Interviewer: The target is a YceI-like family protein from the Terrabacteria group. Its sequence is: MSKYVIDPAHTVVGFVGRHMMFNKVRGQFTKATATIEFDPANPAASTLTAEVDLNSVNTGNNDRDNHLRSADFFDTANNPTMTFVSKKVEVTSANTGVITGDLTIKGVTKEVKLNTEYLGEAKDPWGNVKPVFNAHAKINREDWGLTWNVALEAGGWLVSKEIEIELEAELALVPEETPAAVNA

The starting design, a 67-residue minibinder, is: SEEERRKKKKEIREKYDIRFKFADSIYTLLMDNDDNDDEDKEKIKREYEKTMKLLKKQFKRELKKIQ

Predicted complex (target, then binder):
């Protein structure tokens, strides 16, 4: 079993919504951690655990970000993090898979399927090889109780209910500890 | 108590200030987008104006509950 963590400098935890049924608005969370345990003999036994700092939300506008942090949405004063814990890993092709897991936001846990793709490897200046993945999913934010909105007169909503999750990550291998056994 | 009533009114004002600013930020974002033509901008303006009227009505209603 090999252990990996995400490289925060080269990882994007992104999301996409719509306002007034017009333009897509993109955002990200700039602070996140994740640990991956990989089992090459049984890939289905591999695990992913992630934690995202909800205060780190960034949509490019302070007023939108403040609203997302407010009690209307994440209520980050009382709910500073969201978490994802994998339950099942399925390999669907040579470079694709599905990670099924529990996404917890504001104390509500719902199952989400992440459609993942292996994109190849990056090499840092020290020669370390970092696997690169993307992942995506679509969720309905109301499933987690994120229900604040304004109904529009022409139909639709001020803020879309469907949210696209867009992830891109570089993984860094965590070195194994030296065995305690001593030969000599 | 008088102090509790004052605190609740302050919380309501802060909540709606965040909501007003959010609606303003959406209006600005959509009006600045070159993909939206004049017809789209008229629709956006109408929806913004009605959103602001609704939020103001809700704000006043919540303040009255504290009386």
């Amino acid at each position: 079993m090999s252990k990996y963590v995400i490289d925060p400098a080269h990882t994007v935890v992104g999301f996409v919504g719509r306002h007034m049924m017009f333009n897509k608005v993109r955002g990200q969370f700039t602070k996140a951690t994740a640990t991956i345990e990989f089992d090459p003999a049984n890939p289905a036994a591999s695990t992913l655990t992630a934690e995202v700092d909800l205060n780190s939300v960034n949509t490019g506008n302070n007023d939108r970000d403040n609203h997302l942090r407010s009690a209307d949405f994440f209520d980050t004063a009382n709910n500073p993090t969201m978490t994802f814990v994998s339950k099942k890993v399925e390999v669907t092709s040579a470079n694709t898979g599905v990670i099924t897991g529990d996404l917890t936001i504001k104390g509500v846990t719902k199952e989400v399927k992440l459609n993942t793709e292996y994109l190849g490897e990056a090499k840092d200046p020290w020669g370390n090889v970092k696997p690169v993945f993307n992942a995506h999913a679509k969720i309905n934010r109301e499933d987690w109780g994120l229900t604040w909105n304004v109904a529009l007169e022409a139909g639709g909503w001020l803020v879309s209910k469907e949210i696209e999750i867009e992830l891109e990550a570089e993984l860094a291998l965590v070195p194994e500890e030296t065995p305690a056994a001593v030969n000599a | 108590s008088e102090e509790e009533r004052r605190k609740k009114k302050k919380e309501i004002r802060e909540k709606y200030d965040i909501r007003f600013k959010f609606a303003d930020s959406i209006y600005t974002l959509l009006m600045d987008n070159d993909d939206n033509d004049d017809e789209d901008k008229e629709k956006i303006k109408r929806e913004y104006e009605k959103t602001m009227k609704l939020l103001k009505k809700q704000f006043k209603r919540e303040l009255k509950k504290i009386q």

Where does it sit?

Designer: Two binder helices and their connecting loop cover a mixed surface. The target offers polar helix residues such as Asp63, Arg64 and His67, a stretch from His19 to Asn23, and hydrophobic loop residues including Trp148 and Leu158. All structures and outcomes here are model predictions, and experiments might disagree.

Interviewer: Mutations are in the binder, and each trial is compared with the template, the best design so far. Is the effect of Leu29Lys on predicted affinity positive, negative or null?

Designer: Negative. Leu29, in the first helix, rests against target Val25. Lysine loses that contact and brings a positive charge near target Arg64, which probably repels it.

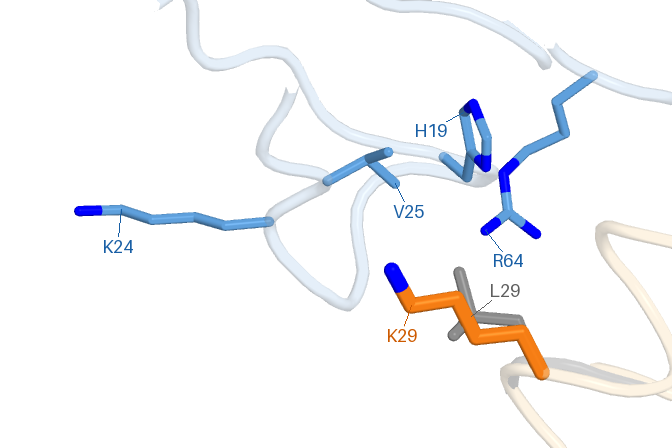
Leu29Lys near target Val25 and Arg64, with the old side chain gray, the new one orange and target residues blue. These views use one predicted model apiece and draw its polar contacts as dashes; only those that persist from model to model count as bonds in the text.

Interviewer: Should we consider Arg19Glu/Phe22Leu a downgrade?

Designer: Yes, a large predicted downgrade, with no reliable placement of the binder. Both positions are in the first helix. Arg19 forms a salt bridge with target Asp72 and lies against Trp148, while binder Phe22 nestles among target His19, Arg64, His67, Trp148 and Val159. Glutamate reverses the charge and leucine removes the ring, so either could be responsible.

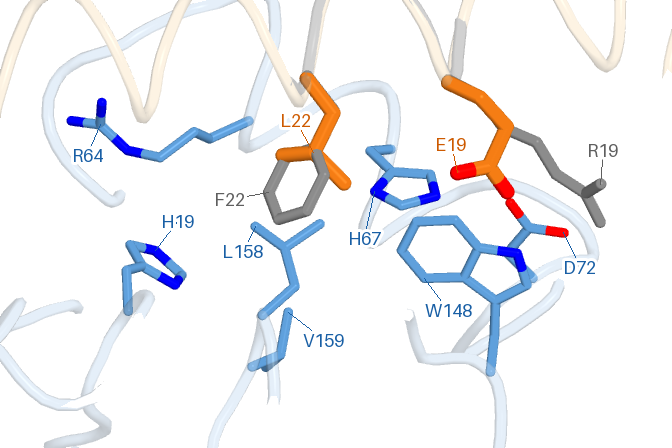
Arg19Glu/Phe22Leu overlaid on the template's pose, with target His67, Asp72 and Trp148.

Interviewer: Would Ile26Tyr hurt the binder's grip?

Designer: Yes, predicted binding weakens sharply, and the binding arrangement becomes uncertain. Ile26, in the first helix, fits against target His19, Met20 and Leu158. I infer that tyrosine is too bulky or polar for that space.

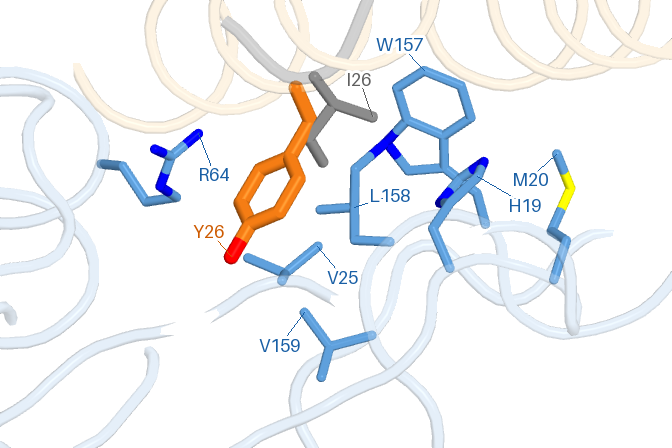
Ile26Tyr with target His19, Met20 and Leu158.

Interviewer: Does Phe22Gln/Glu47Asp cost us anything?

Designer: Yes, a great deal of predicted binding, leaving no trustworthy pose. Glutamine replaces the nestled ring with a polar group. Glu47, in the second helix, touches target Met20 and Leu152 and hydrogen-bonds to the backbone of Glu153 and Ala154, which the shorter aspartate may not reach.

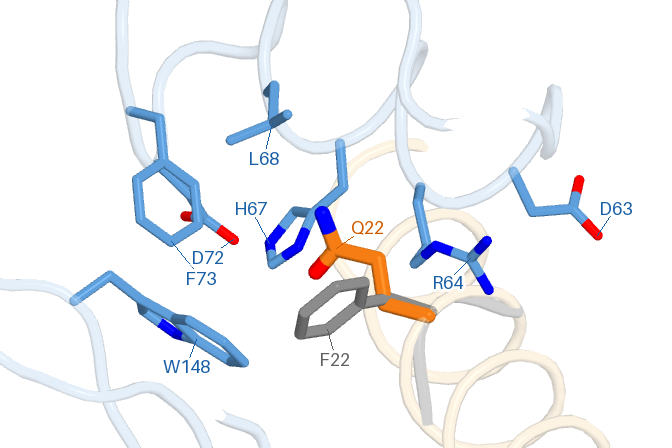
Phe22Gln overlaid on the template's pose, with target Arg64, His67 and Trp148.

Interviewer: What is the effect of Phe22Tyr/Glu47Asp?

Designer: Negative in the prediction, though less severe. Tyrosine keeps the ring's contacts except target His19. Asp47 still touches target Met20 and Leu152 but loses the backbone hydrogen bonds. Binder Ile26 also leaves target Leu158, and binder Asp40 leaves target Phe22. This pair differs from the previous one only at position 22, suggesting that an aromatic ring matters there.

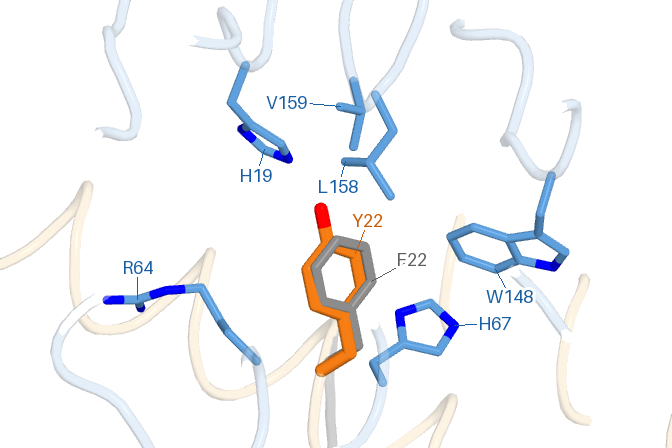
Phe22Tyr with target His19, Arg64, His67 and Trp148.

Interviewer: Is Leu29Val/Leu30Phe a downgrade?

Designer: Yes, a predicted downgrade. Valine gives up target Val25 and only grazes Asn23 and Arg64. Leu30, near the end of the first helix, sits against target Met20 and Asn23, whereas phenylalanine just brushes Asn23. Binder Arg19 gains contact with target Asp72, but binder Asp40 loses target Phe22. Looser packing at either mutated position could explain it.

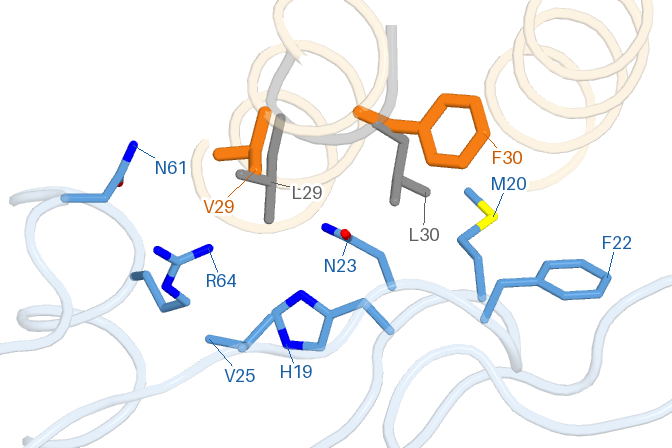
Leu29Val/Leu30Phe with target Met20, Asn23 and Val25.

Interviewer: Would Asn33Ile/Glu47Met loosen the grip?

Designer: No, predicted binding holds about steady. In the loop, Ile33 still touches target Asn23 but loses asparagine's hydrogen bond to it. Met47 gives up the backbone bonds, keeps target Met20 and Leu152, and adds target Phe22. Extra hydrophobic contact may offset the lost bonds. The template stays unchanged.

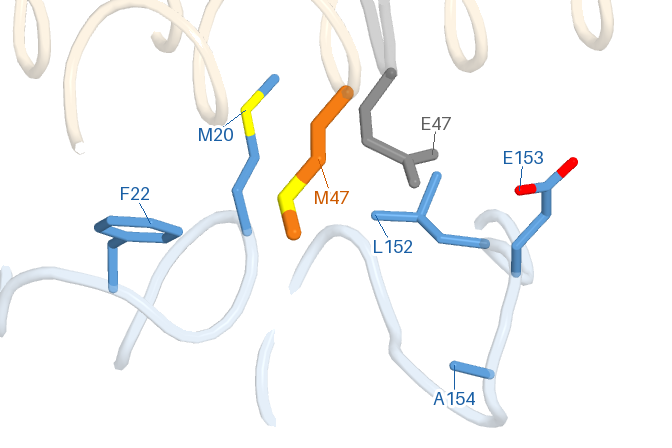
Glu47Met with target Met20, Phe22 and Leu152.

Interviewer: Does Arg19Lys cost us binding?

Designer: Yes, the predicted loss is large, and the binder has no dependable pose. Lysine keeps the charge, so charge alone seems insufficient. Arginine's flat guanidinium group may be what lets it pair with target Asp72 while lying against Trp148.

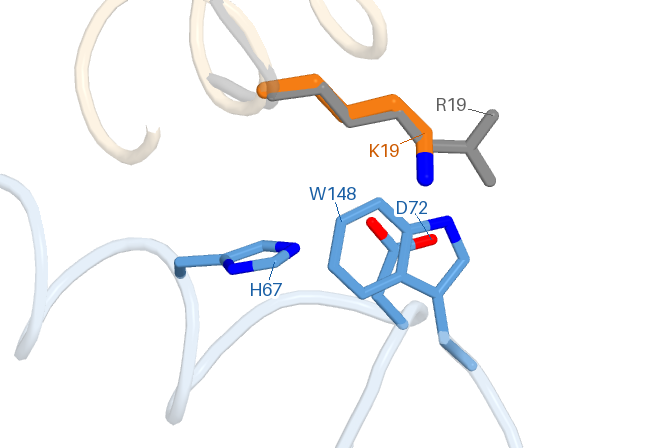
Arg19Lys overlaid on the template's pose, with target Asp72 and Trp148.

Interviewer: And Arg19Tyr: positive, negative or null?

Designer: Strongly negative in the prediction, again without a credible placement. A ring could lie against target Trp148 but cannot form the salt bridge with Asp72. The position appears to need arginine's shape and charge together.

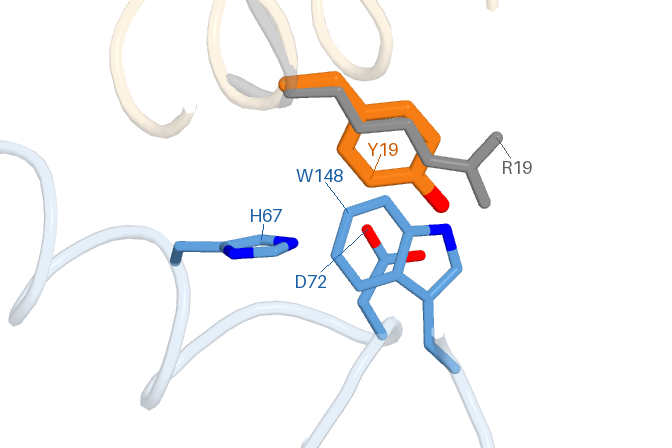
Arg19Tyr overlaid on the template's pose, with target Asp72 and Trp148.

Interviewer: Should Asn36Tyr count as a downgrade?

Designer: No, it is predicted to be a lateral move. Asn36, in the loop, hydrogen-bonds to target Asn23. Tyrosine bonds to that residue's backbone and adds contact with target Phe22, for no clear gain, so it is not kept.

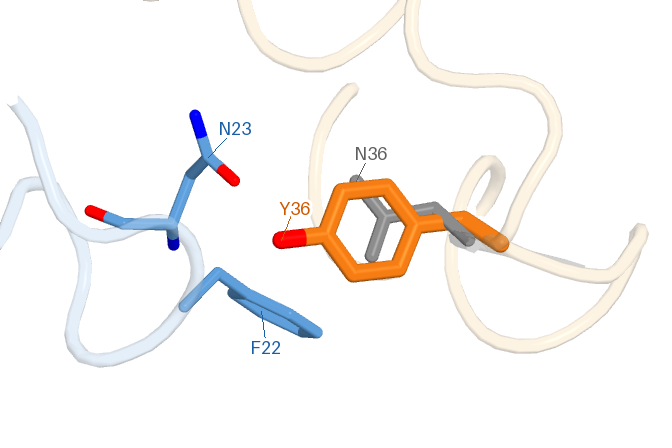
Asn36Tyr with target Phe22 and Asn23.

Interviewer: Would Thr51Val hurt the grip?

Designer: No, it improves predicted binding and joins the template. Both side chains touch target Val150 from the second helix. Valine swaps threonine's hydroxyl for a methyl group, which presumably suits that hydrophobic neighbor better.

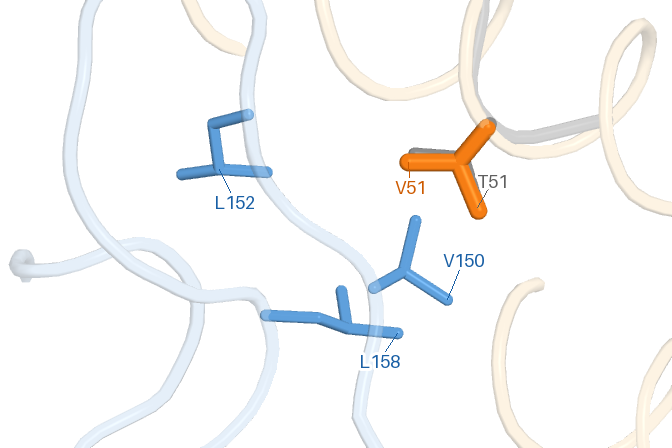
Thr51Val with target Val150, Leu152 and Leu158.

Interviewer: Does Ile18Lys/Leu30Ile cost anything?

Designer: Yes, much predicted binding is lost. Yet Lys18, in the first helix, still touches target His67 and Ser70, and Ile30 keeps leucine's contacts in this template, target Met20, Phe22 and Asn23. Elsewhere, target Met20 trades binder Glu47 for Ile44, and binder Asn33 slips off target Asn23. These small shifts don't explain so large a drop.

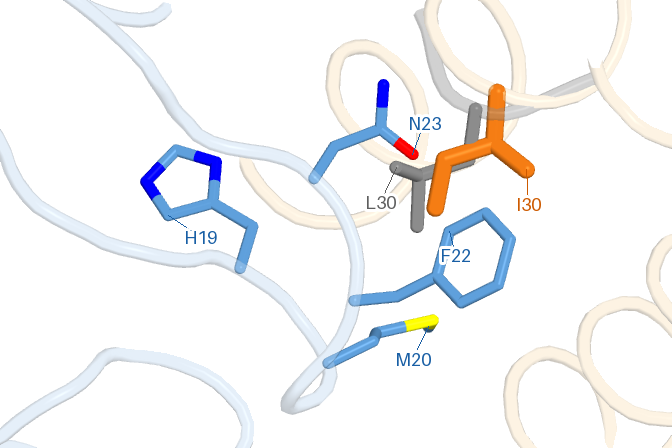
Leu30Ile with target Met20, Phe22 and Asn23.

Interviewer: What is the effect of Lys21Arg on predicted affinity?

Designer: Essentially null. Either positive side chain rests against target Asp63 from the first helix, so the template keeps lysine.

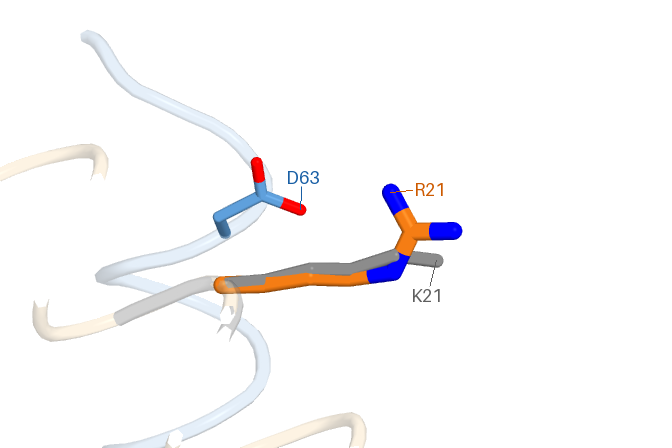
Lys21Arg with target Asp63.

Interviewer: Is Ile26Leu/Leu29Glu a downgrade?

Designer: No, a predicted upgrade, and both mutations enter the template. Leu26 keeps target His19 and Leu158 but releases Met20. Leu29 only skims the target in the preceding template, whereas glutamate forms a salt bridge with target Arg64 and a hydrogen bond to Asn61. Binder Ser25 gains target Asp63 and binder Ile44 gains target Met20, while binder Leu30 and Asn33 lose packing against target Phe22 and Asn23, respectively. The charge pairing fits lysine's poor showing at 29, but neither mutation is isolated.

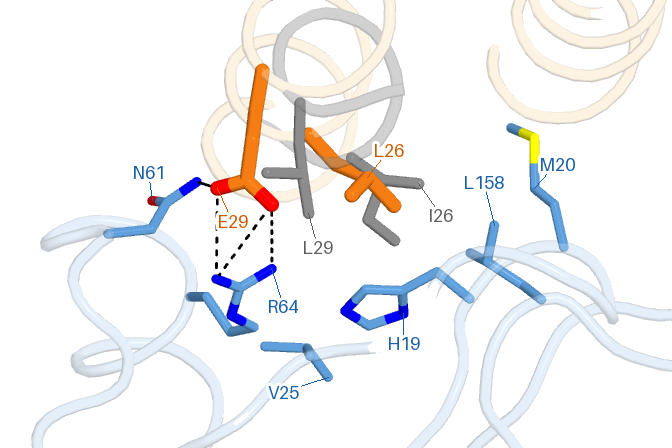
Ile26Leu/Leu29Glu with target His19, Asn61, Arg64 and Leu158.

Interviewer: Would Leu26Thr/Asn33Asp hurt the grip?

Designer: Yes, predicted binding weakens. Thr26 keeps target His19 but exchanges Leu158 for Trp157, and Asp33 turns a faint contact with target Asn23 into a hydrogen bond. Target Trp157 also meets binder Glu47 and Val51. However, binder Phe22 trades target His19 and Val159 for Leu158, and binder Glu29 loses its bond to target Asn61. The smaller, polar threonine may unsettle the packing, though aspartate could contribute.

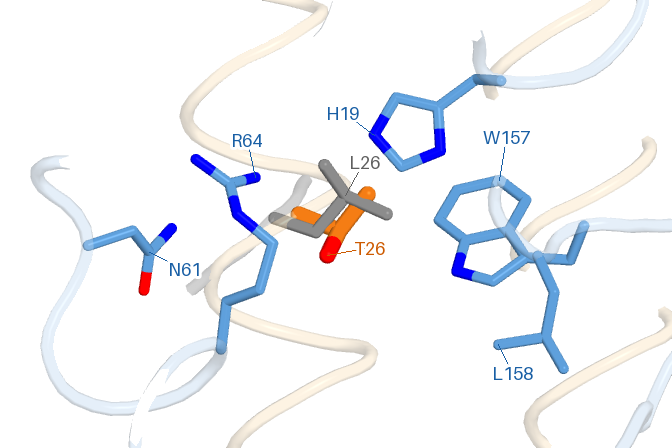
Leu26Thr with target His19, Trp157 and Leu158.

Interviewer: Which design is best overall?

Designer: The one carrying Ile26Leu/Leu29Glu/Thr51Val, which is predicted to bind far better than the start, with a confidently modelled interface. Its sequence is: SEEERRKKKKEIREKYDIRFKFADSLYTELMDNDDNDDEDKEKIKREYEKVMKLLKKQFKRELKKIQ

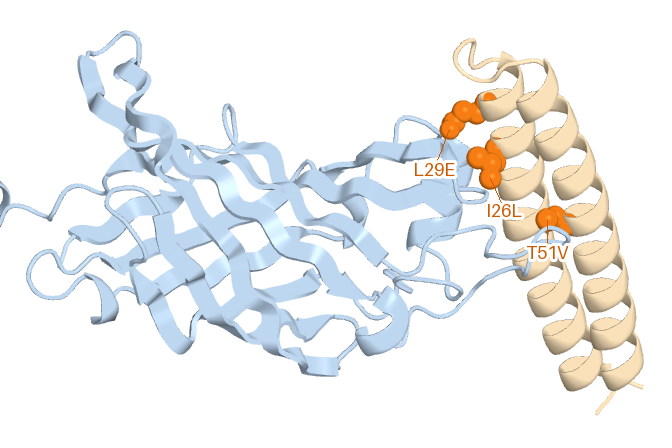
The final complex, with the target pale blue, the binder pale orange and side chains that differ from the start as orange spheres.

Interviewer: So what does this target want from a binder?

Designer: The predictions favor arginine at 19, against target Asp72 and Trp148, and phenylalanine at 22, among target His19, His67 and Trp148. They favor a medium aliphatic side chain at 26 by target Leu158, glutamate at 29 facing target Arg64, and valine at 51 against target Val150, though the evidence for Glu29 comes from a pair.

Binder positions 21, 33 and 36 look more tolerant, and 47 seems to accept a long side chain, glutamate or methionine. Ile18 and Leu30 are safest left alone. The predictions argue against replacing Arg19, even with lysine, against removing the ring at 22, and against tyrosine at 26 or a positive charge at 29.